# Editing a nanobody against a ParB/Sulfiredoxin domain protein

The target is a ParB/Sulfiredoxin domain-containing protein from Planctomycetia, possibly just one domain of it. The binder is a 113-residue nanobody.

Target sequence: MPALKKRTKAKRKKDKSSPAKKSKSKKIAKSSCPHCKGGAQTYRYLKGMYKFDVDLAHETVRDGRDPVELDRDDVDYCLDGCRIHEQHLDHVDTKYPGILAHCWYPLPDGTIAHGHALIDGNHRAARCRRDGIPYYAYLLTEEESRAVTLRSPDIEKILANVRPDTTQASTDES

Starting nanobody: EVQLVESGGGVVQPGGSLRLSCVASRISAYLGSVAWYRQTPGNQRDWLATISFFSITEYADSVKGRFTVSRDNAKNTVYLQMNSLRPEDTALYYCRDRGTGYWGQGTLVTVSS

Here is the predicted structure of the unmutated complex.
Amino acid sequence: MPALKKRTKAKRKKDKSSPAKKSKSKKIAKSSCPHCKGGAQTYRYLKGMYKFDVDLAHETVRDGRDPVELDRDDVDYCLDGCRIHEQHLDHVDTKYPGILAHCWYPLPDGTIAHGHALIDGNHRAARCRRDGIPYYAYLLTEEESRAVTLRSPDIEKILANVRPDTTQASTDES
Amino acid sequence: EVQLVESGGGVVQPGGSLRLSCVASRISAYLGSVAWYRQTPGNQRDWLATISFFSITEYADSVKGRFTVSRDNAKNTVYLQMNSLRPEDTALYYCRDRGTGYWGQGTLVTVSS
């Protein structure tokens, strides 16, 4: 059973005490669209239990690695529960892959799931689905995923509570 | 370029089970969407099952209920669990990465009494 997760795309807000030419309300130009503006970005996942440094993730994948193709079913899975703003779909460039990060989170039965989050590229995925073209994403390694994680569940405490196995001398599960 | 490697084939009696594995030949090559096929001599390869990166599955009618495809992305491995095997399941079994189009060399499954 693959890990089930809801994803919330969160753009790290710059300090915007100056307001900002609010870039909402009606159809907007690409140059004034908040989703198209540059800057440091973070991505919140599982109602904020995770927070990822998206800028560092982009730096990490600049090493010439190949992306993984996500097919239509994978894109549907990624976008389930995502809020997609249709007015921004024509702004995104579908040639740029997204980024997948490893994540670990507790399940209701007390076990730890190991899965992946699409931490960048959700609107690009939505456009690719709309236009019937392939979507690609880079896969971070586990170490790279931890390096770009700004906040995560306290997995060590969770594991200590669900693993009372000090009496087992050996184990063969993998 | 990346090759896929199937393993786990062998000889079983009717009603038996086998578990096939599919891995990439290089550690750094990650499997995307993977499909399983089988082939008998002189015939085209028949599609059996597909599993996406997030484990969304699809099966050919001929194997539904008997075969299960699964994956472990931490191990970069895709599996085909085959149960209730029949003599007509005797074939060379292949996996294919649908994104790259690469095939494996196949693993032989023989079901005989």

The target's site includes a loop from P67 to D71, a helix carrying D73, D74 and Y77, and strand residues such as L100, H116 and L139. Numbering is sequential along each chain and follows no antibody scheme. All structures and outcomes here are computed, and none has been measured in the lab. Each step edits the running best, initially the starting nanobody, which has no reliable predicted placement on the target.

1. What does S28N/S52T do? It outperforms the start in silico and becomes the running best. The nanobody now settles on the site, where T52 in CDR2 rests against target D71 and hydrogen-bonds to D74. N28 in CDR1 only grazes target R65 and D66. Threonine offers both a hydroxyl and a methyl group, which may suit this spot, but the two edits cannot be judged separately.

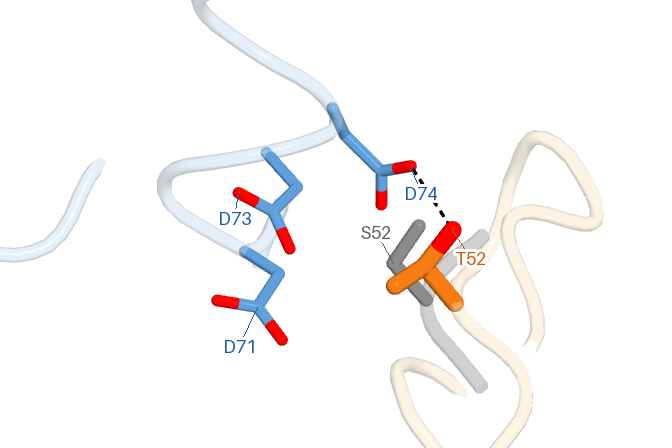
S52T near target D71, D73 and D74, with the old side chain gray, the new one orange and target residues blue. These views use one predicted model apiece and draw its polar contacts as dashes; only those that persist from model to model count as bonds in the text.

2. How does R26F/S33T/T52Q/F53A fare? It underperforms badly in silico and is dropped. In the running best, R26 forms a salt bridge with target D66, S33 and T52 hydrogen-bond to target D71 and D74 respectively, and F53 lies against target V68, L70, L100, H116 and L139. With all four replaced, no dependable placement remains, and no single edit can be blamed.

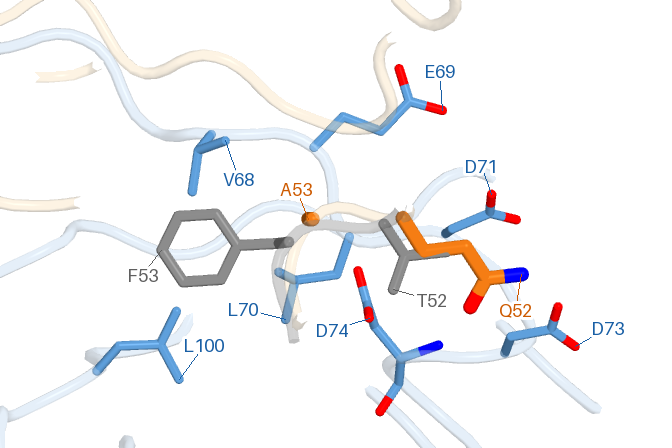
F53A and T52Q laid onto the earlier pose, near target V68, L70, D71 and D74.

3. What about Y30S/L31S/G32K/G99S? This variant is predicted to bind far more weakly, with no clear position on the target. It removes a CDR1 ring that covers target V68 and L139, and alters three residues that only brush the target's loop. Losing the ring or crowding the loop with lysine could each contribute.

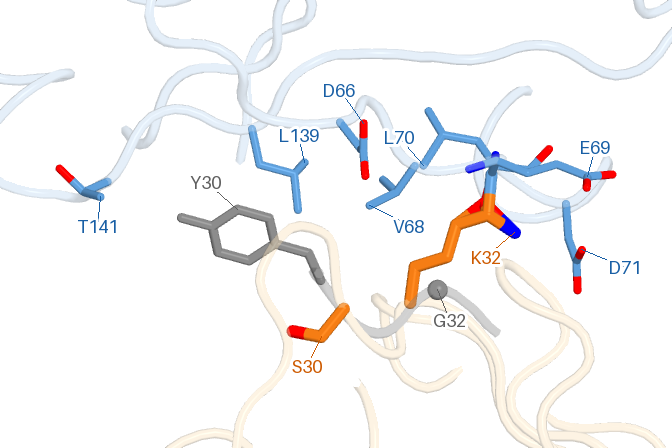
G32K and Y30S near target V68, E69 and L139.

4. What happens with R98Q alone? Predicted binding is much weaker, and the nanobody can no longer be placed reliably. R98 in CDR3 forms a salt bridge with target D71. Glutamine is polar but uncharged, so this single edit suggests that arginine's charge, and perhaps its reach, matters beside the acidic loop.

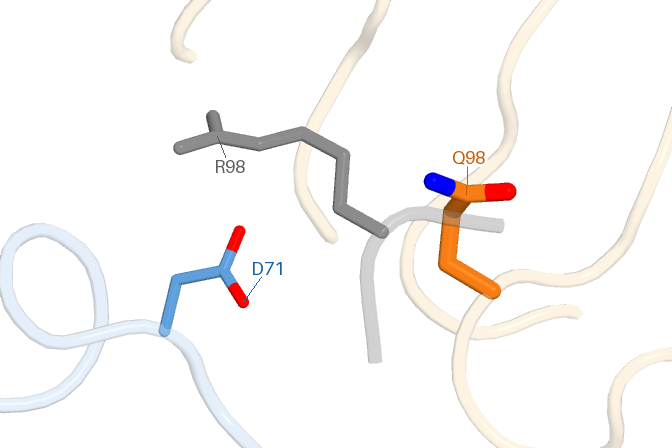
R98Q beside target D71.

5. Where does N28P/F53N lead? It underperforms the running best by a wide margin in silico, leaving the placement uncertain. N28 only skims the target, whereas F53 covers a largely hydrophobic patch. Polar asparagine is probably a poor match for that patch, though proline could also distort CDR1.

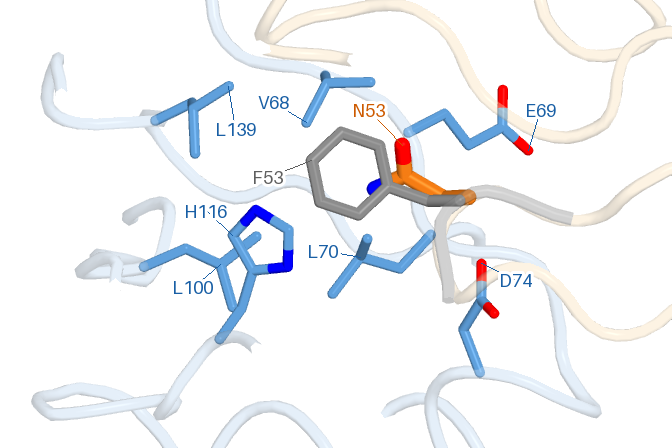
F53N laid onto the earlier pose, near target V68, L70, L100 and L139.

6. What comes of Y30H/F53L/F54L/G99Q? It is predicted to bind more tightly, and all four edits carry forward. H30 keeps tyrosine's contacts with target V68 and L139, while Q99 in CDR3 leans on target E69, which glycine scarcely reaches. Both CDR2 leucines retain backbone hydrogen bonds to target D74 but touch less than the rings they replace: L53 keeps only target V68, and L54 loses target C78. Elsewhere, T52 gains packing against target D74, framework N73 meets target L139, and R26 loses its salt bridge. Which edit drives the gain is unclear.

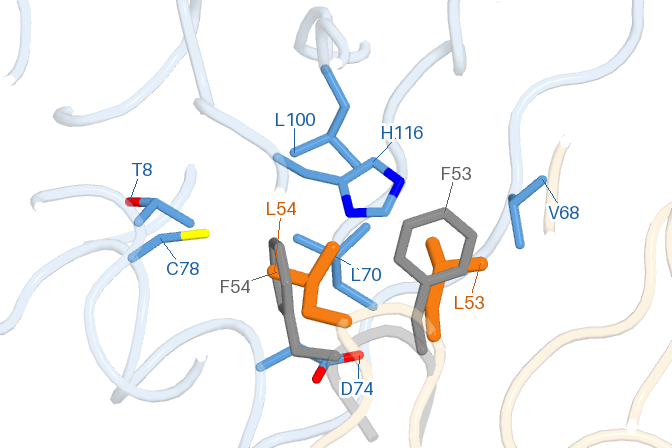
F54L and F53L near target V68, L70, D74, C78, L100 and H116.

7. How does L53F/R98F compare? It strongly underperforms in silico and is set aside. The restored F53 reaches target L70, L100 and L139 again, but F98 finds no stable partner in place of the salt bridge to target D71. The nanobody shifts, and T52, N73 and Q99 lose their recent packing gains. Wider hydrophobic contact apparently cannot make up for the missing arginine.

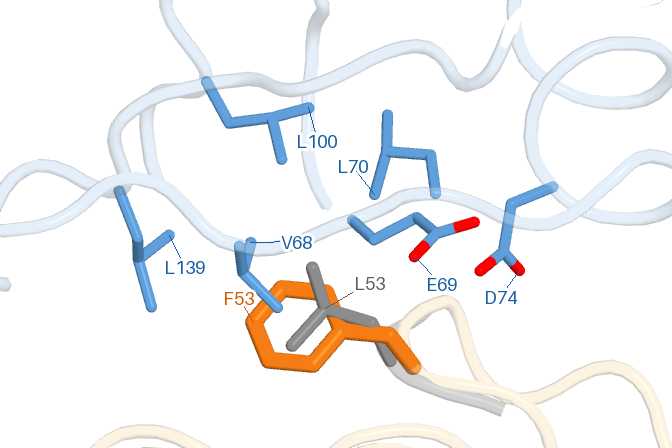
L53F near target V68, L70, L100 and L139.

8. What does N28H/L53V/S55E/I56M change? Predicted binding is about the same, so the running best stands. V53 touches target V68, L70 and L139 and keeps the backbone bond to D74. M56, like isoleucine, rests against target D73 and Y77, while H28 and E55 make only glancing contact. Swapping one aliphatic side chain for another seems tolerable in these CDR2 positions, although opposing effects could cancel.

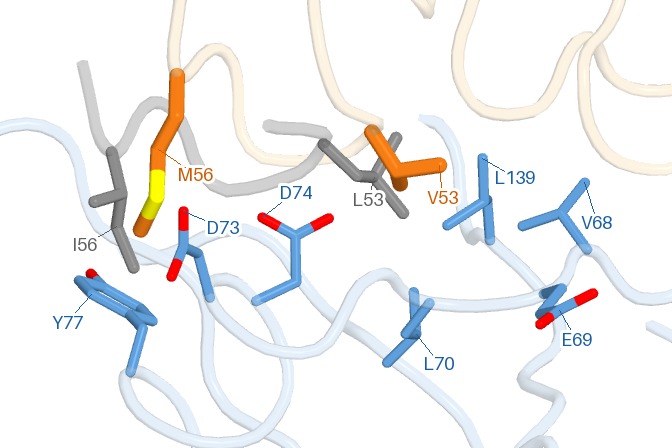
L53V and I56M near target V68, L70, D73, Y77 and L139.

9. And N28T/L31Q/G32N/S55T? Modelled binding is far weaker. T28 and Q31 lose the faint contacts of their predecessors, N32 still just brushes target V68, and T55 stays unengaged. The nanobody moves, with L53 replacing framework N73 against target L139. These small contact changes do not explain so large a drop.

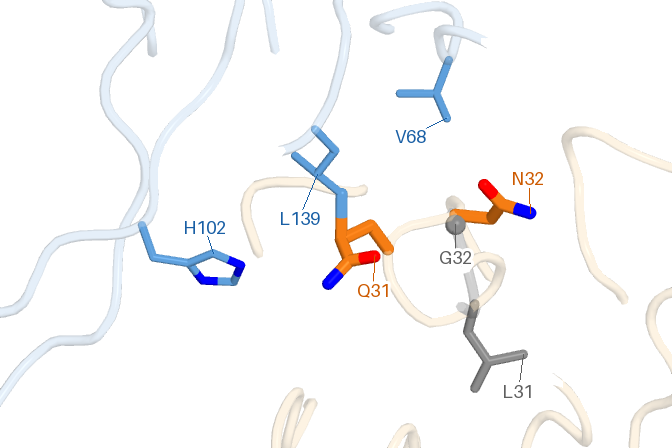
L31Q and G32N near target V68, H102 and L139, with the old binder laid onto the new pose.

10. What does I56F do by itself? It outperforms the running best in silico and is kept. F56 holds on to target D73 and Y77 and adds D74, plausibly because a broad ring covers more of the helix. Meanwhile, Q99 gains a hydrogen bond to the backbone of target P67, and T52 stops packing against target D74.

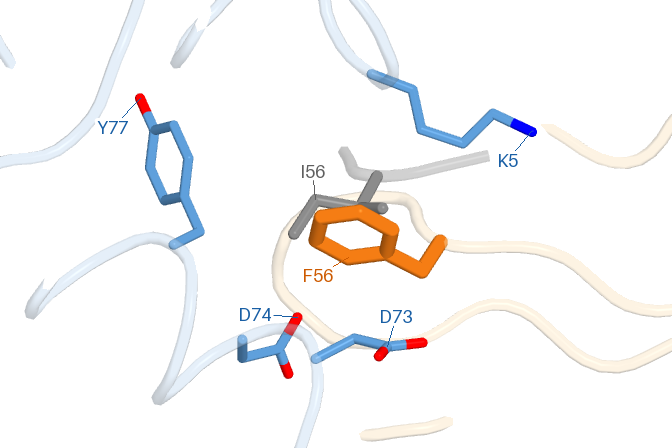
I56F near target K5, D73, D74 and Y77.

11. How does R26A/S33R turn out? The pair is predicted to bind more tightly and joins the running best. By now R26 only grazes target D66, so alanine gives up little. Where S33 hardly reaches target D71, R33 presses against it and forms a salt bridge. That charge pairing is the likelier cause, though neither CDR1 edit is tried alone.

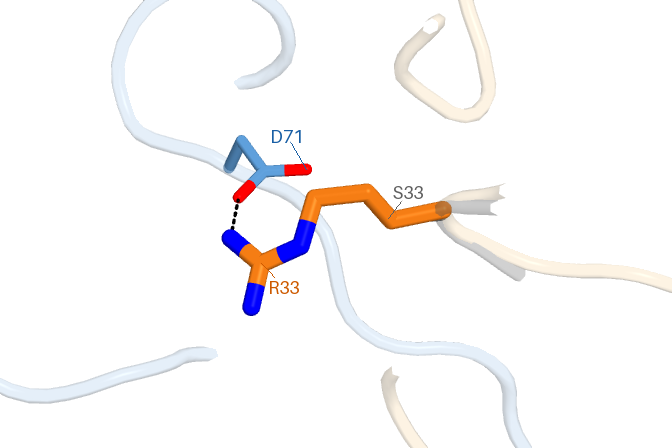
S33R beside target D71.

12. What follows from H30F? It outperforms in silico, giving a new running best. H30 lies against target L139, and F30 extends that contact to T141. A larger, less polar ring probably suits the leucine side chain and threonine's methyl group better.

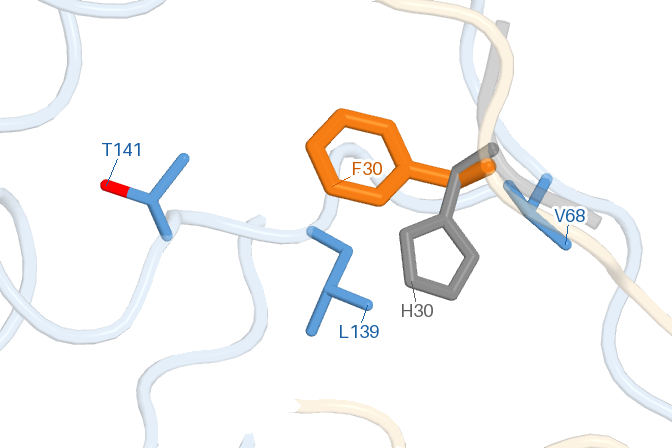
H30F near target V68, L139 and T141.

13. What is the effect of L53G/Q99R? Expected binding is much weaker, and no convincing placement survives. Glycine removes the side chain that sits against target V68 and L70 and may loosen CDR2. Arginine replaces a glutamine that hydrogen-bonds to the target backbone at P67 and E69. Either loss could be responsible.

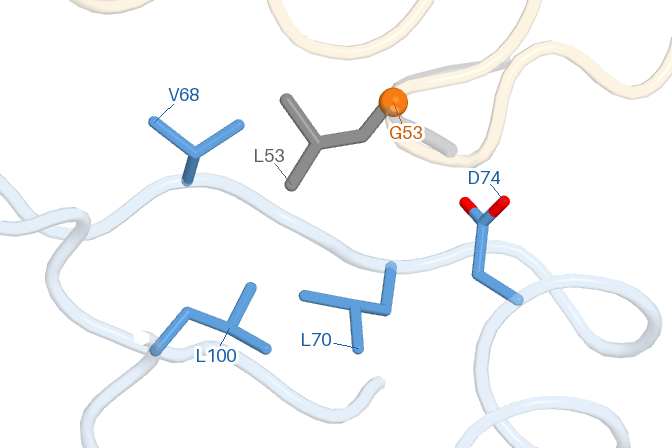
L53G laid onto the earlier pose, near target V68, L70, D74 and L100.

14. How does S55Y/R98I do? It underperforms in silico and is not kept. Y55 gains contact with target H116, and Q99 with target E69, but F56 loses target D74. I98 makes no lasting contact, whereas R98 by now forms salt bridges with both target E69 and D71. Losing those probably outweighs the new packing.

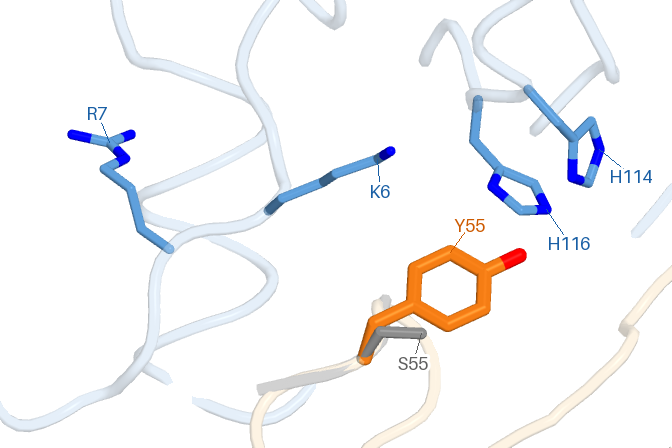
S55Y near target K6, R7, H114 and H116.

15. What results from L31I/F56S? The variant is predicted to bind far more weakly. S56 hydrogen-bonds to target D73 but gives up the ring's contacts with D74 and Y77, and I31 loses a light touch on target V68. R98 also loses both salt bridges, and L53 parts from target L70, suggesting that the disturbance spreads across the interface.

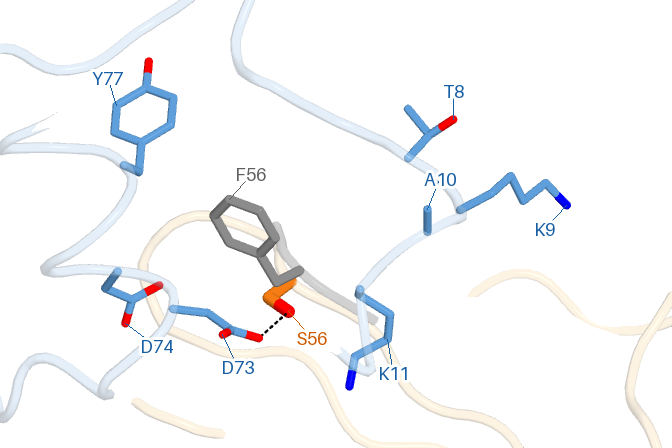
F56S near target D73, D74 and Y77.

16. What does F30L/G32V bring? It underperforms heavily in silico. V32 sits more firmly against target V68 than glycine does, but L30 loses target L139 and T141. The nanobody shifts, L53 leaves target V68 and L70, and framework N73 loses a hydrogen bond to target H116. The missing ring, the added bulk at position 32, or both may displace it.

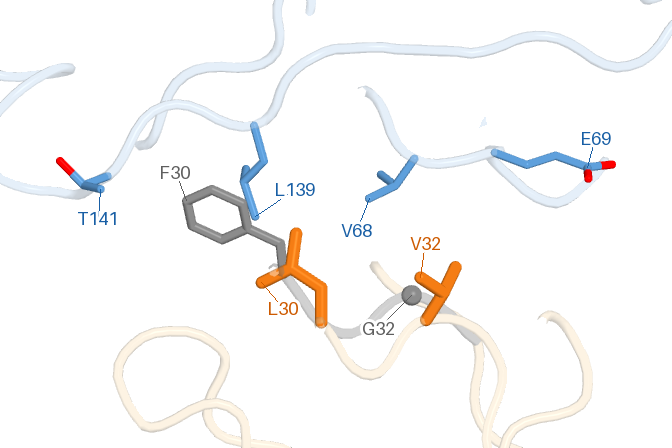
F30L and G32V near target V68, E69, L139 and T141.

The best design overall comes from step 12 and carries R26A/S28N/Y30F/S33R/S52T/F53L/F54L/I56F/G99Q. It far outperforms the start in silico, and its interface is predicted with confidence.

Final nanobody: EVQLVESGGGVVQPGGSLRLSCVASAINAFLGRVAWYRQTPGNQRDWLATITLLSFTEYADSVKGRFTVSRDNAKNTVYLQMNSLRPEDTALYYCRDRQTGYWGQGTLVTVSS

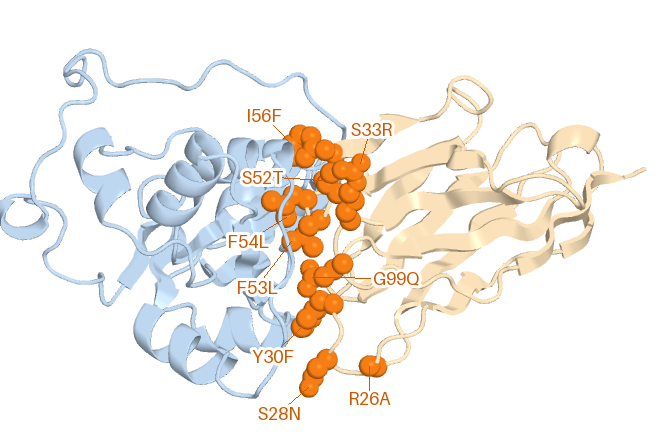
The final complex, with the target pale blue, the binder pale orange and side chains that differ from the start as orange spheres.

Against this target, the predictions favor well-placed positive charge facing the acidic loop: binder R33 against target D71, and binder R98 against E69 and D71. Hydrogen bonds surround these salt bridges. Binder T52 and the backbone at positions 53 and 54 engage target D74, binder Q99 reaches the loop's backbone, and framework N73 meets target H116.

The predictions also favor hydrophobic side chains at binder positions 53 and 54, where leucine is enough, and phenylalanine at 30 and 56, facing target L139 and T141 and the helix around Y77, respectively. They argue against replacing R98, since every variant lacking it underperforms. With less certainty, because these edits come in groups, they disfavor tiny or polar residues at 53, serine at 56, losing the ring at 30, and adding a side chain to G32.